# Substitutions in a minibinder against a DUF779 domain-containing protein

The starting design is a 63-residue minibinder with three strands and a helix: NNQRNYLVSGKQKGIKSDNPLSVNYVVKAKSEKEAVRRTSRKMKEWLRKQGITEGYEIEVTEL

Its target is a DUF779 domain-containing protein from Actinomycetes, possibly a single domain of it: MSHLVAVTPAAAELIRSLRGQHGPLMFHQSGGCCDGSAPMCYPAGEFRTGSSDIRLAALMVDGVPEPVEFWISRAQWDRWQHTTLTIDVVPGRGSGFSLEAPEGLRFLLRSTLARRTNDLPDEPRQP

Backbone model:
């Protein structure tokens, strides 16, 4: 079963900007039951992960020297493990604890079922 | 003009349920081959640092 975490170009731009302002970054998804929930963006190390957290992905972003780790709570992983996740960004103030909030922006998590990703194959049969 | 966005993902073969870690890179490239070429070294180096030296695979998705 393929589990993908993607980042849109707009989210990548915000990540580069936040990395320059705050140093290494991380994401953590603990809440939200549905598509459109907001992952939290923290300076790396400021959110202490524990046994109920899973390191799901390391996001390589051009212009960011280290990968940005994406963590998810076990409860969320149990609900989302059959989905592909995409980090996007939209206008609107995020959570006060998330680094993007002062910029009037909000990270947004989009999800699709893994079976839906077969309509956009990873294989070279698409041009 | 011919460039498209690709998601290049590296992960351990036979992903274990307890360790579903992947390394994901979104890159603009003219083709899937170019996307992999431009990203694979950094991805493989990071995977090696995590102790994943054999049994990994690279997947490419056009976005």
């Amino acid at each position: 079963m393929s589990h993908l975490v993607a980042v849109t170009p707009a989210a990548a731009e915000l990540i580069r900007s936040l990395r320059g302002q705050h140093g290494p970054l991380m994401f953590h998804q603990s809440g939200g039951c549905c598509d459109g929930s907001a992952p939290m963006c923290y300076p790396a190390g400021e959110f202490r992960t524990g046994s109920s957290d899973i390191r799901l992905a390391a996001l390589m972003v051009d212009g960011v020297p280290e990968p940005v780790e994406f963590w998810i709570s076990r409860a969320q992983w149990d609900r989302w493990q059959h989905t592909t996740l995409t980090i996007d960004v939209v206008p609107g103030r995020g959570s006060g604890f998330s680094l993007e909030a002062p910029e009037g922006l909000r990270f947004l998590l989009r999800s699709t079922l893994a079976r839906r990703t077969n309509d956009l194959p990873d294989e070279p049969r698409q041009p | 003009n011919n460039q498209r966005n690709y998601l290049v993902s590296g992960k351990q073969k036979g992903i274990k349920s307890d360790n579903p870690l992947s390394v994901n890179y979104v890159v603009k490239a003219k083709s899937e081959k170019e996307a992999v070429r431009r990203t694979s070294r950094k991805m493989k180096e990071w995977l090696r640092k995590q102790g994943i030296t054999e049994g990994y695979e690279i997947e490419v998705t056009e976005l």

Every structure and outcome here comes from computational prediction, with nothing measured in an assay.

The binder's second strand pairs with a target strand, S22 and N24 making backbone hydrogen bonds to target L56, A58 and M60. Just before that strand, binder P20 rests against target I54, L56 and W77. From the helix, binder W46 covers target A58 and P67, while the first and third strands meet the target's N-terminal segment. Each variant is built on the incumbent, the best design so far.

1. Binder N24F replaces an asparagine that, besides pairing strands, touches target V5 and hydrogen-bonds to its backbone. With N24F, predicted binding weakens sharply. No reliable pose emerges, so contacts cannot be read, though the ring may be too large for this site. The starting design remains the incumbent.

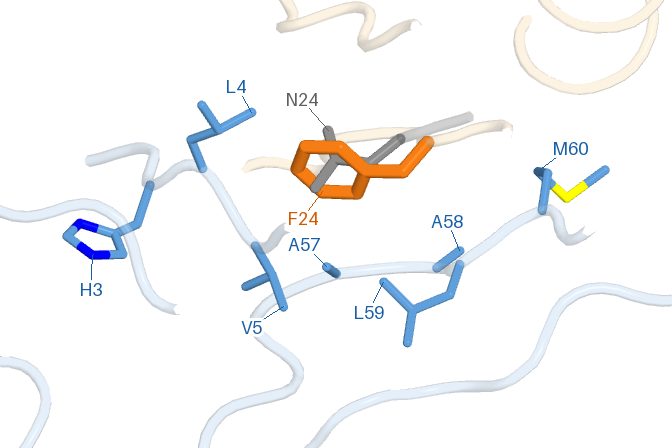
Binder N24F, with the old side chain gray, the new one orange, and target residues, including V5 and L59, blue. Only one of the repeated predictions is pictured each time, with dashes for its possible hydrogen bonds; the text goes by what most predictions agree on, which may be fewer bonds.

2. Binder N24V replaces the same asparagine beside target V5. Note on N24V: predicted binding goes up greatly. The pose shifts, and valine keeps the strand pairing while nestling against target V5 and L59. A compact, strand-favoring hydrophobic residue probably suits these nonpolar neighbors better than an amide or a large ring. This variant becomes the incumbent.

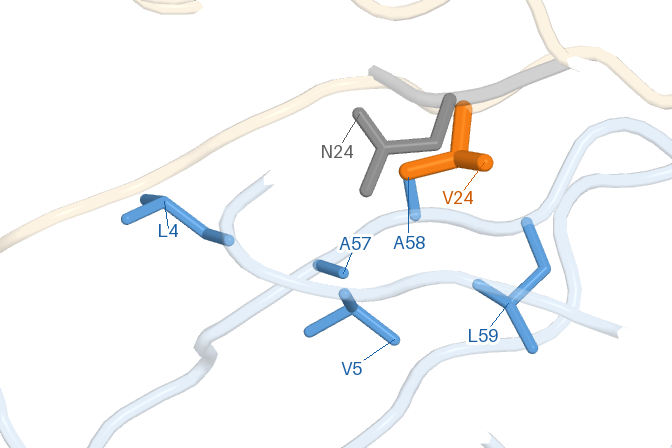
Binder N24V among target L4, V5, A57, A58 and L59.

3. Binder I15R changes a loop residue with no steady target contact, and Y25W changes one lying against target M60. Incorporating both is expected to reduce affinity severely. R15 finds no partner, while W25 keeps target M60 and adds a hydrogen bond to target D62. Backbone bonds from binder D18 to target R74 and from binder V26 to target M60 disappear. The larger ring may disturb the fit, but its effect is not isolated. Neither substitution is kept.

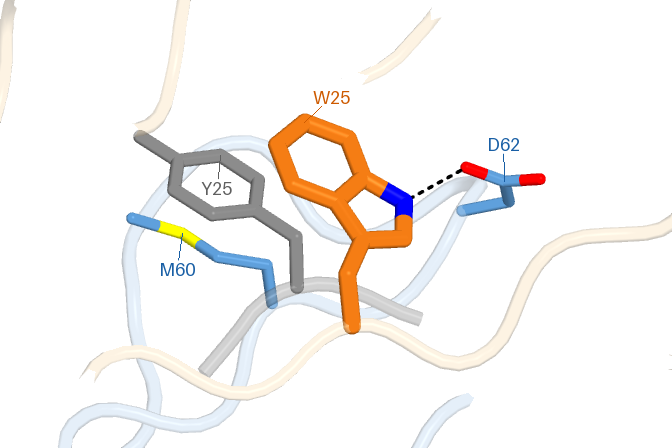
Binder Y25W beside target M60 and D62.

4. Binder N5V and E59L replace residues touching target P9 and target M1 and H3, respectively. In this binder, the pair does not appreciably alter modelled binding. V5 loses its contact, while L59 additionally reaches target S2. These peripheral contacts may matter little, or their changes may cancel. The incumbent stands.

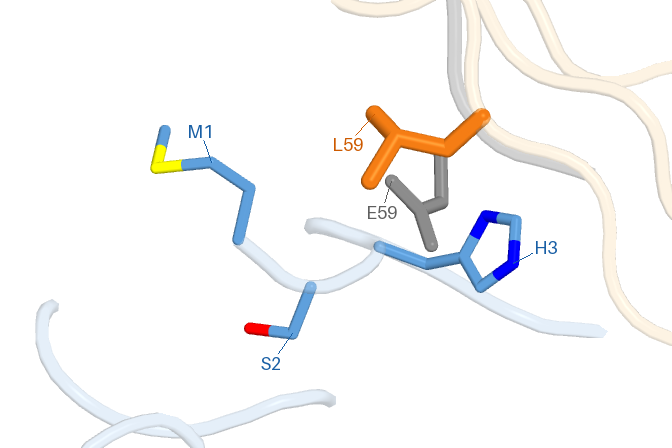
Binder E59L beside target M1, S2 and H3.

5. Binder N5L changes the neighbor of target P9, and W46L removes the ring covering target A58 and M60. With both, predicted binding weakens greatly, and no dependable pose is found. Leucine may be too small to replace the ring, although N5L could also contribute. Both are dropped.

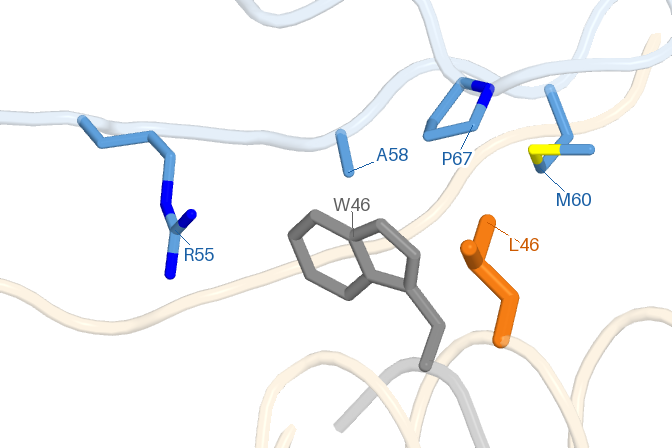
Binder W46L with target R55, A58, M60 and P67.

6. Binder L63I changes the last residue, which touches target P9. Note on L63I: computed binding goes up. Isoleucine keeps that contact; elsewhere, binder V26 gains target V61 and binder K11 loses target L4. These small changes do not clearly explain the gain. L63I is carried forward.

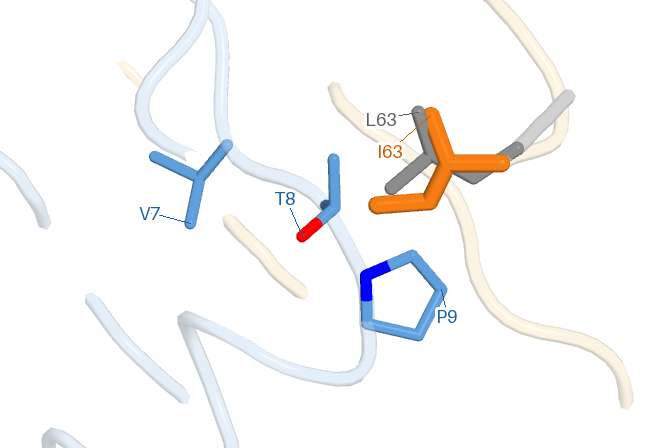
Binder L63I beside target V7, T8 and P9.

7. Binder I15R, at the unengaged loop position, comes with W46Y, over target A58 and M60. Incorporating them is predicted to leave affinity about the same. R15 again has no steady partner, while Y46 keeps both contacts and adds target P67. This suggests that another aromatic ring can stand in for tryptophan. The incumbent is unchanged.

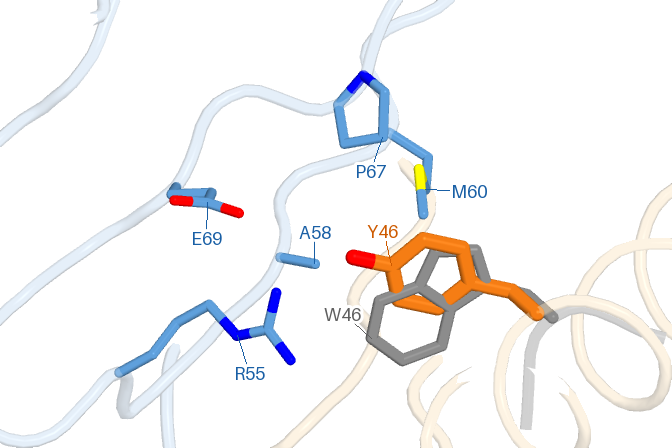
Binder W46Y with target residues including A58, M60 and P67.

8. Binder S22D replaces a strand-pairing serine that touches target L4. In this binder, S22D strongly reduces predicted binding. Aspartate retains the pairing, touches target H3, L4 and A57, and hydrogen-bonds to the backbone of target L4 and V5, while binder S9 loses its bond to target H3. Partly burying a charge probably costs more than the new bonds repay. Serine stays.

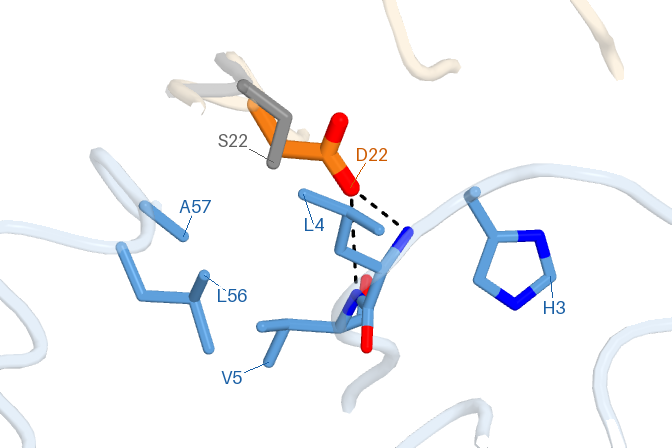
Binder S22D among target H3, L4, V5, L56 and A57.

9. Binder K11W replaces a lysine that touches target M1 and bonds to the backbone of target S2, and I15R replaces the unengaged isoleucine. With this pair, modelled binding improves. W11 lies against target S2 and D119, hydrogen-bonding to the latter. R15 now reaches target L4, D119 and L120, despite the like charge of target R116 nearby. Since arginine made no steady contact alongside K11, the two new residues may cooperate. Both enter the incumbent.

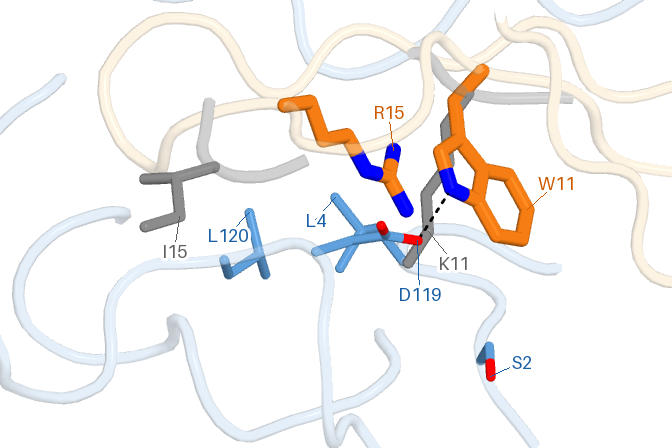
Binder K11W and I15R near target S2, L4, D119 and L120, with the old binder laid onto the new pose.

10. Binder V24L enlarges the residue against target L59, and E59V replaces a glutamate touching target S2 and H3. Note on this pair: predicted binding goes down. L24 contacts target V5, A6 and L59, and binder V59 contacts target M1 and H3. Leucine may crowd a site better sized for valine, though E59V could share the blame. Neither is retained.

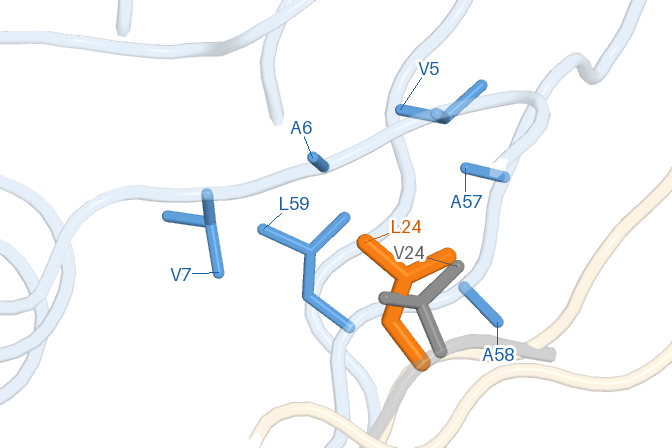
Binder V24L with target residues including V5, A6 and L59.

11. Binder S17V replaces a serine hydrogen-bonded to target Q81 and, through its backbone, to target W77; L21W replaces a leucine against target R55 and A57. Incorporating both is expected to reduce affinity greatly. V17 keeps only the W77 bond, and W21 trades leucine's partners for target L56. Either the lost polar bond or added bulk in the loop could be responsible. The incumbent stands.

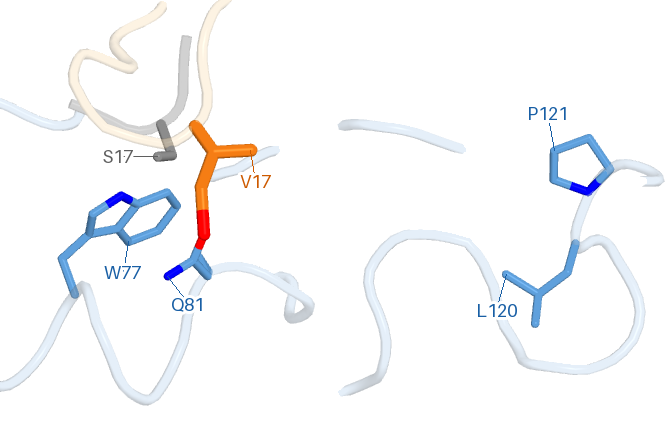
Binder S17V with target W77, Q81, L120 and P121.

12. Binder R15K changes the residue against target L4, D119 and L120, and T61E replaces a threonine touching target M1 and H3. In this binder, the pair sharply reduces computed binding. K15 has no steady contact, and E61 keeps threonine's hydrogen bond to target H3 but loses its packing. Positive charge alone seems insufficient at position 15, although the two effects cannot be separated. Both are discarded.

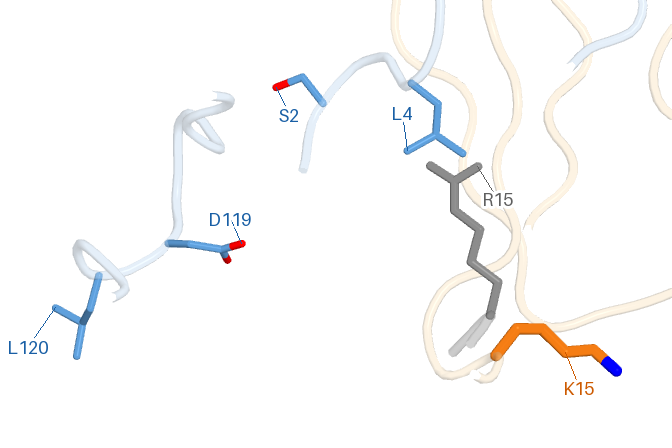
Binder R15K near target S2, L4, D119 and L120.

13. Binder L7Y replaces a first-strand leucine resting on target H3 and A6. With L7Y, predicted binding weakens greatly. Tyrosine touches target L4, A6 and V7, while binder S9 loses its bond to target H3 and binder R15 leaves target L4. The larger ring plausibly unsettles the target's N-terminal segment. Leucine stays.

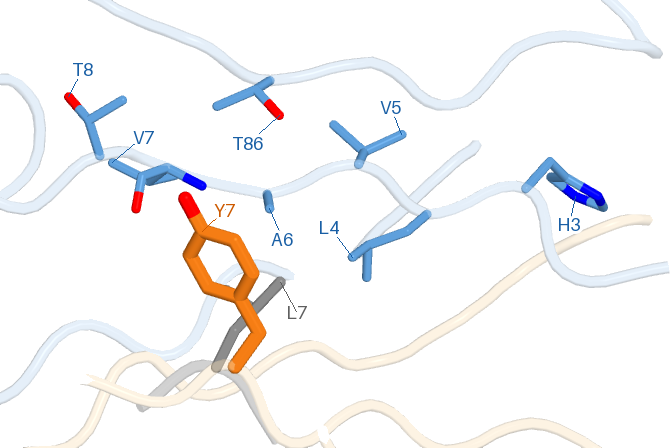
Binder L7Y with target residues including H3, L4, A6 and V7.

14. Binder E57N removes a negative charge close to target D119. Note on E57N: modelled binding stays roughly put. Asparagine makes no steady contact, binder W11 loses target D119, and binder R15 loses target L120. Relief of repulsion may offset those losses, or none of these interactions may count for much. The substitution is not kept.

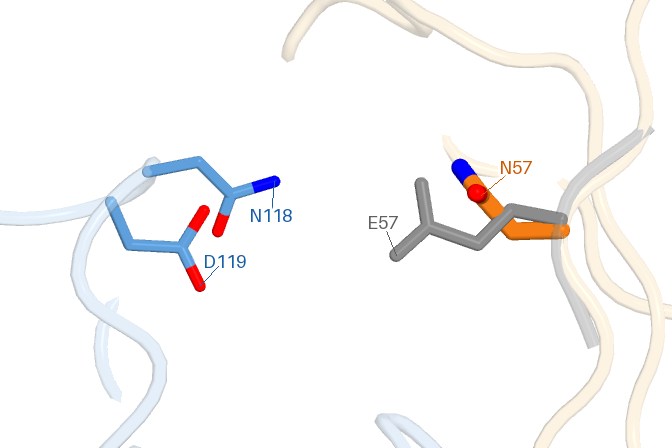
Binder E57N near target N118 and D119.

15. Binder V26P replaces a valine that touches target V7 and pairs with the backbone of target M60 and D62. Incorporating V26P is predicted to leave affinity essentially unaltered. Proline, which lacks a backbone NH, loses the pairing and only grazes target V7, A12 and M60. New contacts, including a hydrogen bond from binder Y25 to target D62, may compensate. The incumbent stands.

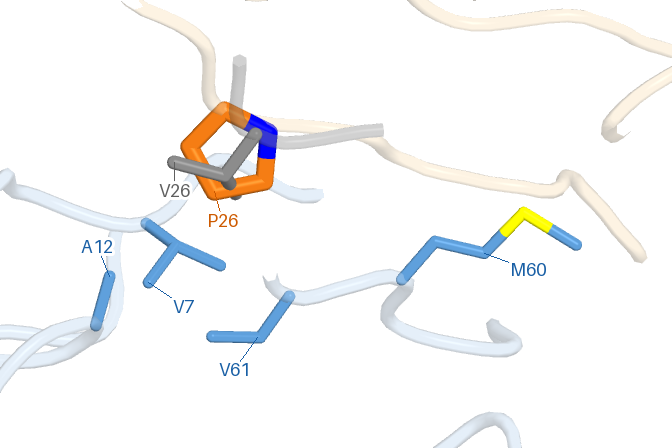
Binder V26P with target V7, A12, M60 and V61.

16. Binder P20I replaces the proline against target I54, L56 and W77. In this binder, P20I reduces predicted binding. The pose shifts, and isoleucine instead meets target R55, A57 and A58. Proline's rigid ring probably shapes the loop to fit its hydrophobic patch. Proline stays.

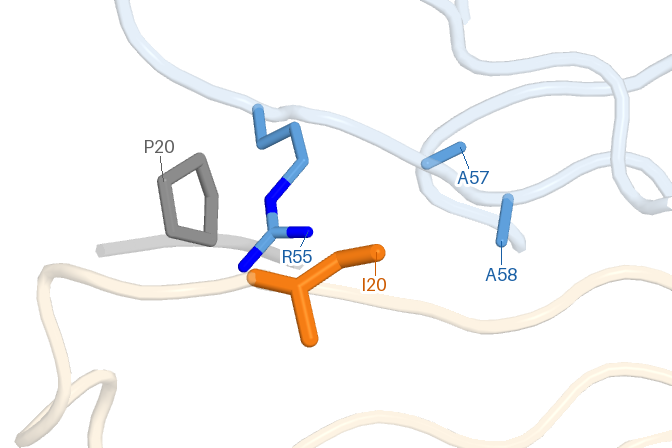
Binder P20I near target R55, A57 and A58, with the old binder laid onto the new pose.

The best design carries K11W, I15R, N24V and L63I, and is predicted to bind far better than the start: NNQRNYLVSGWQKGRKSDNPLSVVYVVKAKSEKEAVRRTSRKMKEWLRKQGITEGYEIEVTEI

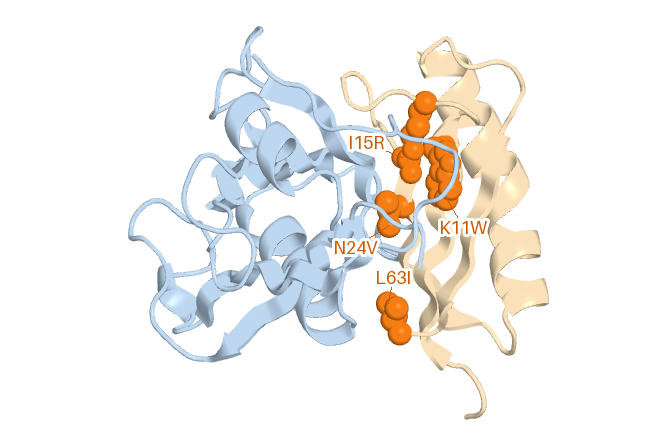
The final complex, with the target pale blue, the binder pale orange and side chains that differ from the start as orange spheres.

For this target, the predictions favor a binder strand paired along target L56 to M60, with a small, uncharged serine at binder position 22 and a compact, hydrophobic valine at 24. Pairing at position 26 appears more dispensable. Around that strand, they favor leucine at binder position 7, proline at 20, isoleucine at 63 and probably an aromatic ring at 46 over target A58 and M60. Binder W11 and R15 are favored together, facing the target's N-terminus and its D119 loop.

The predictions argue against large rings at binder positions 7 and 24, a negative charge at 22 and isoleucine at 20. Tryptophan at 21 or 25 and lysine at 15 are suspect, though each appears only alongside another substitution. Side chains that fit their site tend to fare better than those that simply touch more of the target.